# Editing an antibody against chorismate mutase

The target is chorismate mutase from Thermococcus: MQDRVLKIKELRGEIDRIDEEIIKLLEKRLEVAREIGTLKAAAGLPIIDNEREREVLERAKKFRRIFEAIIAVSRDVQHL

The starting antibody Fv, with each chain numbered sequentially: VH: QVQLQESGPGLVAPSQSLSITCTVSGFSLTKNVVNWVRQPPGKGLEWLGMILPRDTTVYNSALKSRLSISKDNSKSQVFLKMNSLHTDDTARYYCARAKDLVMDYWGQGTTLTVSS VL: DIVLTQSPASLSASVGETVTITCRASGNIDKKLAWYQQKQGKSPQLLVYYASKLADGVPSRFSGSGSGTQYSLKINSLQPEDFGSYYCQHYKRAPYTFGGGTKLEIK

Here is the predicted structure of the unmutated complex.
């Protein structure tokens, strides 16, 4: 029983480290999206690119719902 | 305190090159856009270009062949370089921070005179 | 390139008067227009962005309006500190051109 409780704590620590990396990657992705949005504005291109977004969602597979949220946040930073 | 300050050579001969430095404080070049704008004596404002946080540059197409914008994030400096100067390049040169493509903080500007 | 035509080029007015400056774009700029004030010998300062939104610290006697290709800046009850030059600028697409300016002088 103590062995299982210690394992759970260790695995939760591993989740915490993974979550930190996910947050870092999301911030970096937003930085890139922000710069893309500025270039689109400078070129007179629309912010929303339905074909590109479809490609991203198709590659996401079981993570589709998560990437729908990521795309929504990315649209917000590009409009600003 | 957001501040920008331009420094340059003041007087340059025709056909030579210009380098102007914009030193910034109170904000990070890794998170903010900086624009360059010039104003000939007694005339209006002309947008020259901008540099984005990840070093992407956008230039005024009329000047693109002679113009280069770069930066050093660690020194908080943005550089404007222009080749093949002529007397029409005489102007006051400004750097400005942009928020959402709108220039909310401007430097005092530095005057460039192109004369023989 | 989108060209901004600003009018009038110069304007004389007295303290307390109301003035309107116009900026016409050669193409639709979707309210992506800013107004700047430049006092003589000074750097430009942002007054209005997105056609009608006041920058921080700008007095409410300034107001911007417009859509599409036609925009204006209105200054109610002119104060001594309002005299100088005014520029519109669009940020729809590069190059981000300025209007030719309006010089507002004291009568």
């Amino acid at each position: 029983m103590q062995d299982r409780v210690l394992k759970i704590k260790e695995l939760r620590g591993e989740i915490d480290r993974i979550d930190e990396e996910i947050i870092k990657l999301l911030e970096k992705r937003l930085e890139v999206a922000r710069e893309i949005g500025t270039l689109k504005a400078a070129a007179g291109l629309p912010i929303i690119d339905n074909e590109r977004e479809r490609e991203v969602l198709e590659r996401a597979k079981k993570f589709r719902r998560i990437f729908e949220a990521i795309i929504a946040v990315s649209r917000d930073v590009q409009h600003l | 305190q957001v501040q920008l300050q331009e420094s340059g050579p003041g007087l340059v001969a025709p056909s030579q090159s210009l380098s102007i430095t914009c030193t910034v404080s109170g904000f990070s070049l890794t998170k903010n856009v900086v624009n360059w704008v010039r104003q000939p004596p007694g005339k209006g404002l002309e947008w020259l270009g901008m540099i984005l946080p990840r070093d992407t540059t956008v230039y005024n197409s009329a000047l693109k062949s002679r113009l280069s914008i770069s930066k050093d994030n660690s020194k908080s400096q943005v550089f404007l370089k222009m080749n093949s100067l002529h007397t029409d390049d005489t102007a006051r040169y400004y750097c400005a921070r942009a928020k959402d493509l709108v220039m909310d903080y401007w430097g005092q500007g530095t005057t460039l005179t192109v004369s023989s | 390139d989108i060209v901004l035509t600003q009018s009038p080029a110069s304007l004389s007015a007295s303290v307390g008067e109301t003035v309107t400056i116009t900026c016409r774009a050669s193409g639709n700029i979707d309210k992506k227009l800013a107004w700047y004030q430049q006092k003589q010998g000074k750097s430009p300062q942002l007054l209005v962005y997105y056609a009608s939104k006041l920058a921080d610290g700008v007095p409410s006697r300034f107001s911007g309006s417009g859509s599409g290709t036609q925009y204006s800046l209105k200054i109610n009850s002119l104060q001594p500190e309002d005299f100088g030059s005014y520029y519109c600028q669009h940020y729809k697409r590069a190059p981000y051109t300025f209007g030719g300016g309006t010089k507002l002088e004291i009568k």

All structures and binding changes here are computed predictions, not experimental observations.

Variant 1. The edits are heavy-chain P to W at position 53 and light-chain K to G at position 92. The proline only grazes target E35, as the lysine does target A41. The variant ranks higher and becomes the template for further edits. W53 lies against target R34, E35 and T38, with a backbone hydrogen bond to E35, while G92 stays marginal and heavy-chain V58 loses contact with target A42. The broad ring plausibly helps by covering more of the helix, though either edit could contribute.

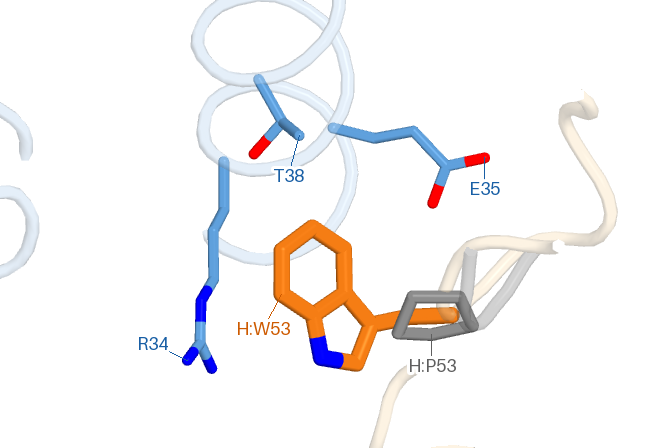
Heavy-chain P to W at position 53, with the old side chain gray, the new one orange, and target R34, E35 and T38 blue. Here and below, any dashes link polar atoms that lie close in one sampled model; only those that persist from model to model count as bonds in the text.

Variant 2. The heavy chain takes R to L at position 54 and D to S at position 55. R54 touches target E31, V32 and E35, forming a salt bridge with E31 but sitting near positively charged K28. D55 brushes E35. Predicted binding is improved, and both edits join the template. L54 keeps the V32 and E35 contacts, including a backbone hydrogen bond to E35, and S55 remains peripheral. Removing charges near like-charged target residues may outweigh the lost salt bridge.

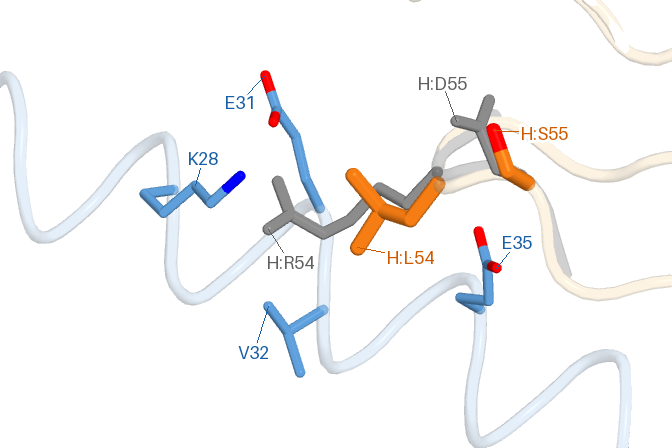
Heavy-chain R to L at position 54 and D to S at position 55, with target K28, E31, V32 and E35.

Variant 3. The light-chain edits are R to Q at position 93 and A to F at position 94. R93 rests on target G44, while A94 sits against target A42, their backbones hydrogen-bonded. This variant ranks far lower and is dropped. It cannot be placed reliably on the target, so crowding by phenylalanine is only a guess.

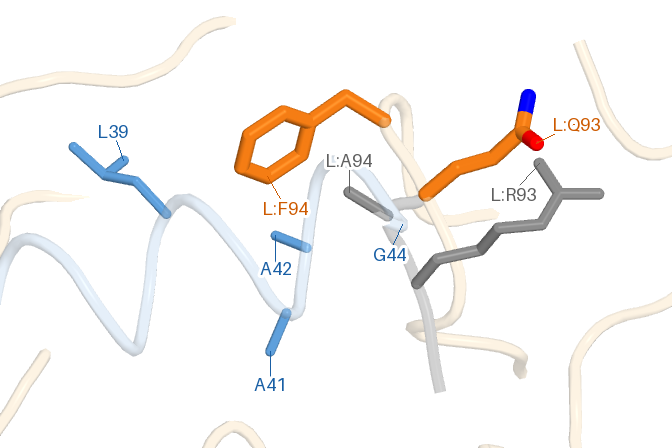
Light-chain R to Q at position 93 and A to F at position 94, with target L39, A41, A42 and G44.

Variant 4. Light-chain G to F at position 92 replaces a glycine that hardly reaches target A41. Predicted binding is essentially unchanged, and the template keeps glycine. F92 is just as marginal, although heavy-chain V58 regains target A42. The ring apparently finds little to grip.

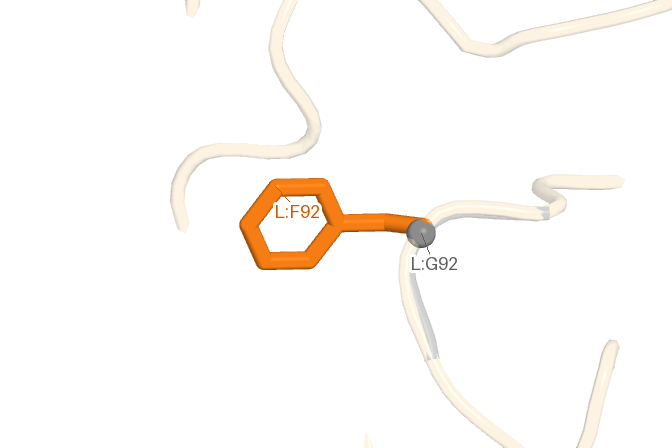
Light-chain G to F at position 92, with no target residue near enough to draw.

Variant 5. Heavy-chain L to I at position 54 reshapes the side chain lying against target V32 and E35. Predicted binding is sharply reduced, so leucine stays. I54 makes the same contacts. Elsewhere in the heavy chain, S55 gains a backbone hydrogen bond to target E35, L101 meets target T38, and L52 loses target L39. These shifts do not explain so large a drop. Isoleucine branches closer to the backbone, which might strain the loop.

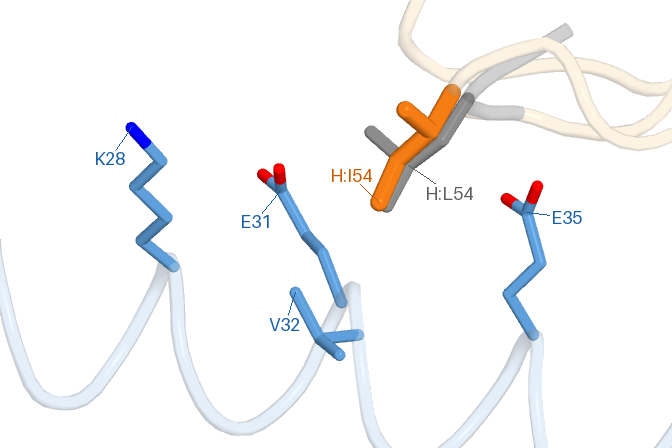
Heavy-chain L to I at position 54, with target K28, E31, V32 and E35.

Variant 6. The light chain takes R to Y at position 93 and A to L at position 94, replacing the residues that meet target G44 and A42. The result ranks far below the template and is set aside. No dependable bound arrangement emerges. Leucine may be too large where the backbones meet, but the tyrosine could also be responsible.

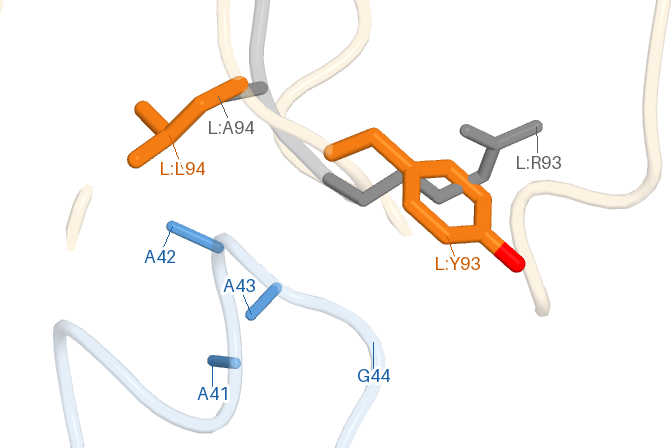
Light-chain R to Y at position 93 and A to L at position 94, with target A41, A42, A43 and G44.

Variant 7. Heavy-chain L to Y at position 54 comes with light-chain G to Q at position 92. The leucine contacts target V32 and E35, and the glycine skims target A41. Predicted binding is greatly reduced, and neither edit is kept. Y54 retains leucine's contacts and adds packing and a hydrogen bond with target E31, while Q92 stays peripheral. The contacts leave the loss unexplained. Since position 92 tolerates phenylalanine, a poor fit of tyrosine seems the likelier cause.

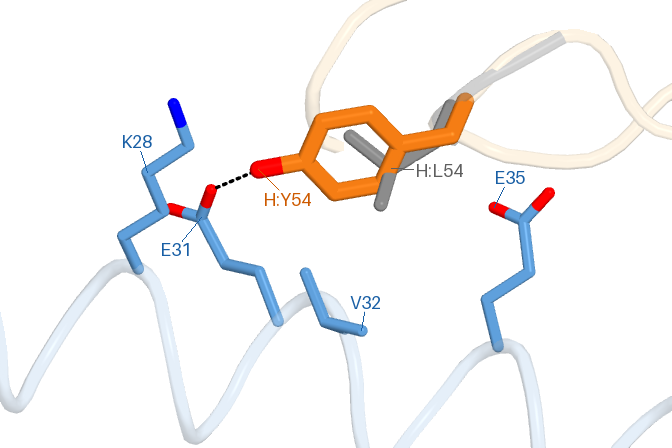
Heavy-chain L to Y at position 54, with target K28, E31, V32 and E35.

Variant 8. Heavy-chain T to S at position 56 removes a methyl group from a residue that hydrogen-bonds to target E35 and touches both E35 and L39. The variant ranks higher and becomes the template. S56 preserves these interactions, and heavy-chain V58 settles back onto target A42. Serine may allow a closer fit while still supplying the hydroxyl that suits glutamate.

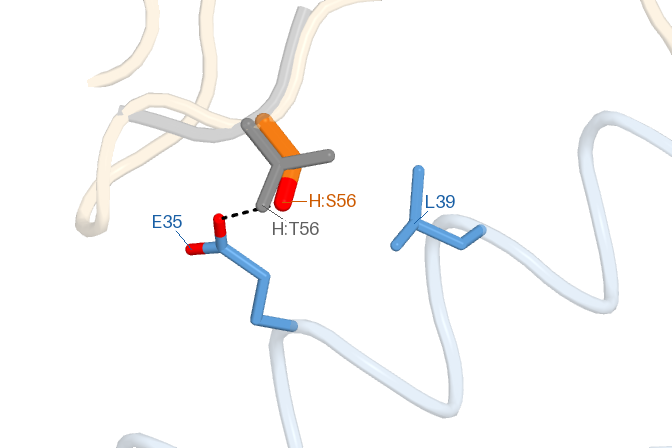
Heavy-chain T to S at position 56, with target E35 and L39.

Variant 9. The edits are heavy-chain T to A at position 57 and light-chain A to P at position 94. T57 grazes target L39, and A94 makes the backbone hydrogen bond with target A42. Predicted binding is reduced, so the template stands. A57 has no lasting contact, and P94 touches target A41 and A42 without that bond. Heavy-chain K31 gains a salt bridge to target E31, but heavy-chain W53 and V58 and light-chain R93 lose target T38, A42 and G44, respectively. Proline's rigid ring and missing backbone NH are plausible causes.

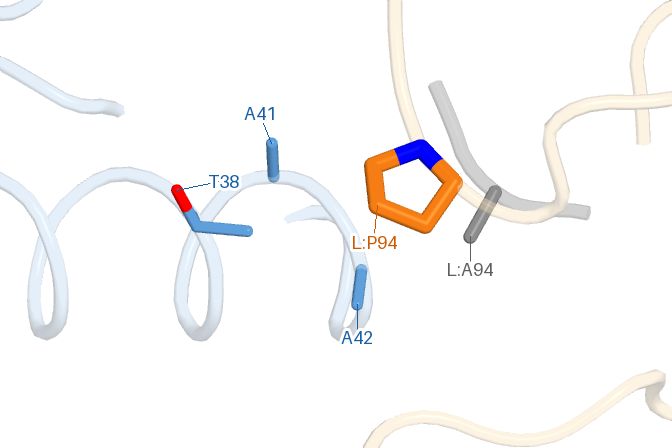
Light-chain A to P at position 94, with target T38, A41 and A42 and the old binder overlaid on the new pose.

Variant 10. The heavy chain takes W to T at position 53 and L to R at position 54. The tryptophan covers target R34, E35 and T38, and the leucine meets V32 and E35. The pair ranks far lower and is discarded. T53 hydrogen-bonds to target E35 and R54 restores the salt bridge to target E31, but the ring's packing is gone. Polar contacts seem a poor substitute here, perhaps because water competes for them.

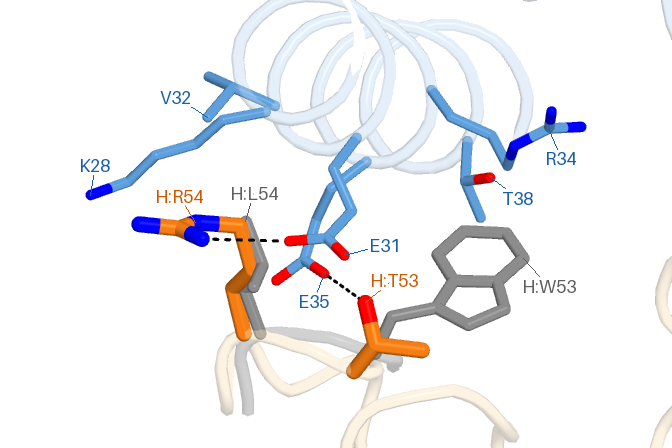
Heavy-chain W to T at position 53 and L to R at position 54, with target K28, E31, V32, R34, E35 and T38.

Variant 11. Light-chain A to I at position 94 enlarges the residue hydrogen-bonded to target A42. Predicted binding is strongly reduced, and alanine stays. I94 still touches A42, but the backbone bond disappears, heavy-chain W53 loses target T38, and light-chain R93 loses target G44. This lone edit suggests that bulk pushes the backbones apart, which also fits variants 3 and 6.

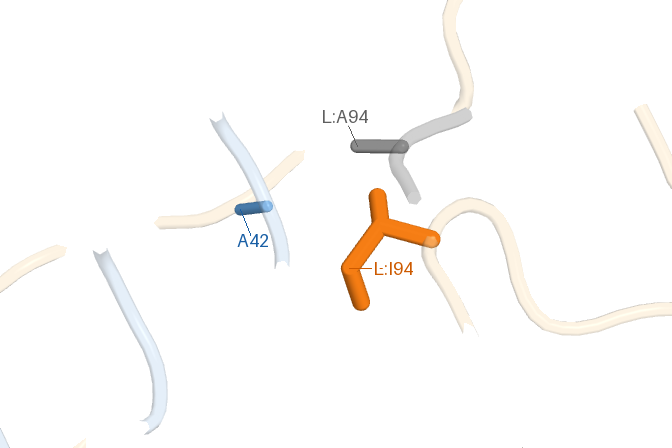
Light-chain A to I at position 94, with target A42.

Variant 12. Heavy-chain W to P at position 53 and L to R at position 54 bring back the starting residues, replacing a pair that covers target V32, R34, E35 and T38. The variant ranks lower and is not kept. P53 scarcely reaches E35, and R54 again pairs with target E31 near the like charge of K28. Lost packing and renewed repulsion may both matter. Variant 10 differs only at position 53 and falls further, so proline fares better than threonine here, possibly by steadying the loop.

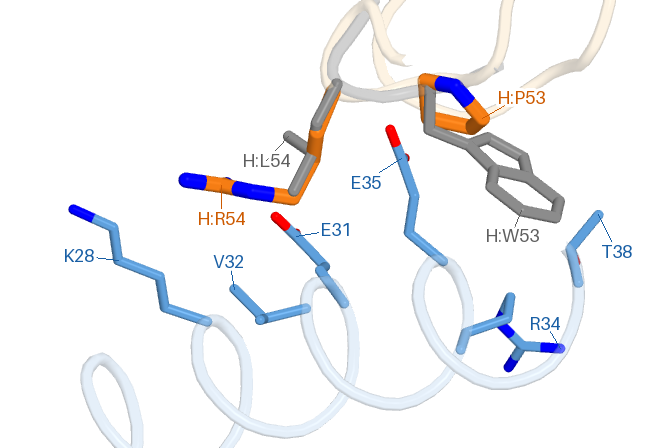
Heavy-chain W to P at position 53 and L to R at position 54, with target K28, E31, V32, R34, E35 and T38.

Variant 13. The heavy-chain edits are L to I at position 52 and V to D at position 58. L52 lies against target E35, T38 and L39, and V58 against A42. The variant ranks far lower, leaving the template in place. Its position on the target is uncertain. A charge beside nonpolar A42 could be costly, as could altered branching at position 52.

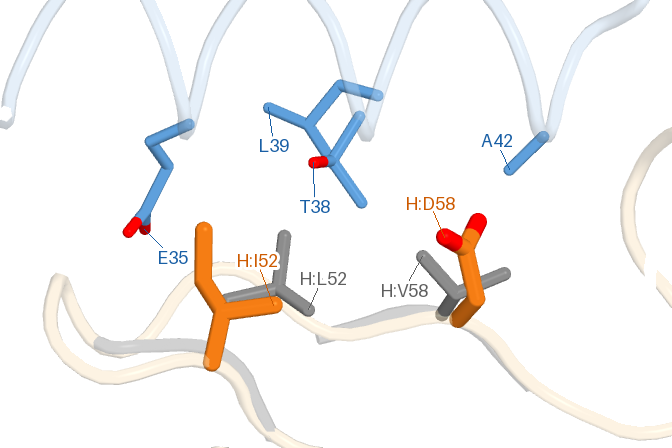
Heavy-chain L to I at position 52 and V to D at position 58, overlaid on the template's pose, with target E35, T38, L39 and A42.

Variant 14. The light chain takes R to V at position 93 and Y to I at position 96, where the old residues touch target G44 and A42, respectively. Predicted binding is much reduced, and both edits are dropped. V93 only brushes target A41, and I96 makes no consistent contact. The shorter side chains probably lack the reach.

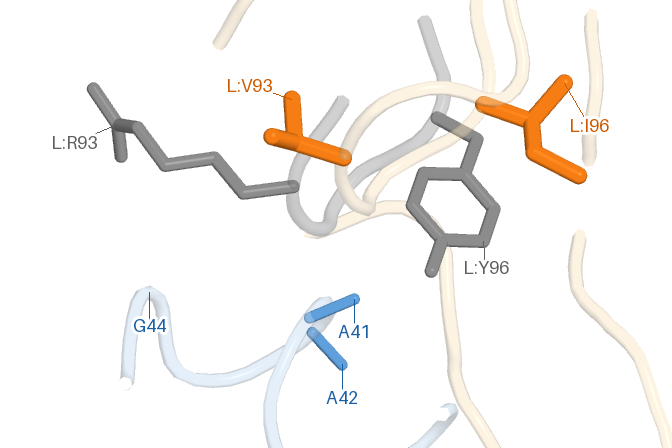
Light-chain R to V at position 93 and Y to I at position 96, with target A41, A42 and G44.

Variant 15. Heavy-chain L to N at position 52 and W to E at position 53 replace residues that together cover target R34, E35, T38 and L39. This variant ranks far lower, and the template holds. With no trustworthy placement, the reason is speculative: both edits remove hydrophobic surface, and the new glutamate may repel target E35.

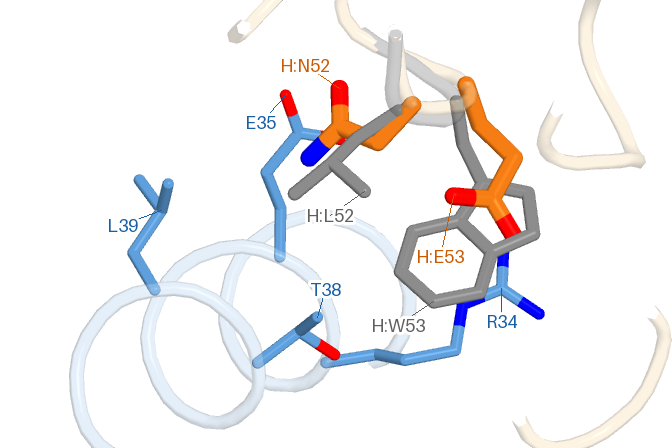
Heavy-chain L to N at position 52 and W to E at position 53, overlaid on the template's pose, with target R34, E35, T38 and L39.

The best design is variant 8, which ranks far higher than the start and has a moderately confident predicted interface. Its new residues are heavy-chain W53, L54, S55 and S56, and light-chain G92.

Its sequence is: VH: QVQLQESGPGLVAPSQSLSITCTVSGFSLTKNVVNWVRQPPGKGLEWLGMILWLSSTVYNSALKSRLSISKDNSKSQVFLKMNSLHTDDTARYYCARAKDLVMDYWGQGTTLTVSS VL: DIVLTQSPASLSASVGETVTITCRASGNIDKKLAWYQQKQGKSPQLLVYYASKLADGVPSRFSGSGSGTQYSLKINSLQPEDFGSYYCQHYGRAPYTFGGGTKLEIK

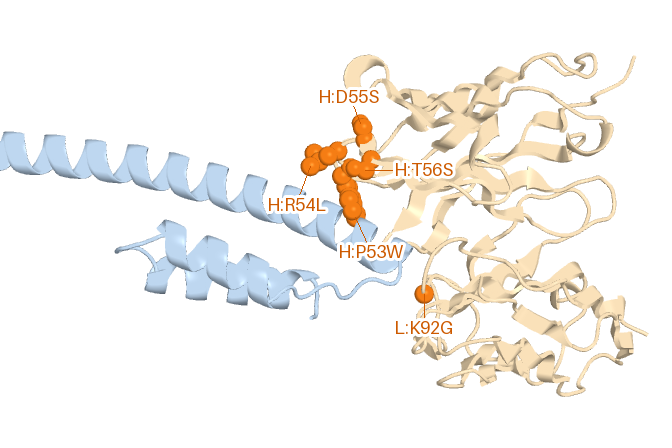
The final complex, with the target pale blue, the binder pale orange and the changed side chains as orange spheres.

The predictions favor a binder that covers the target helix from V32 to A42 and hydrogen-bonds to E35. In heavy-chain CDR-H2, that means leucine at 52, a broad aromatic ring at 53, leucine rather than isoleucine at 54, a small hydroxyl side chain at 56 and nonpolar valine at 58. In light-chain CDR-L3, they favor a small alanine at 94 that permits the backbone bond to target A42, with long R93 and aromatic Y96 reaching target G44 and A42. Among these, only the preferences at 54, 56 and 94 have support from single edits.

The predictions argue against bulk or proline at light-chain 94, shorter side chains at light-chain 93 and 96, and acidic residues at heavy-chain 53 or 58. They also discourage trading snug hydrophobic packing for a salt bridge or hydrogen bond to target E31.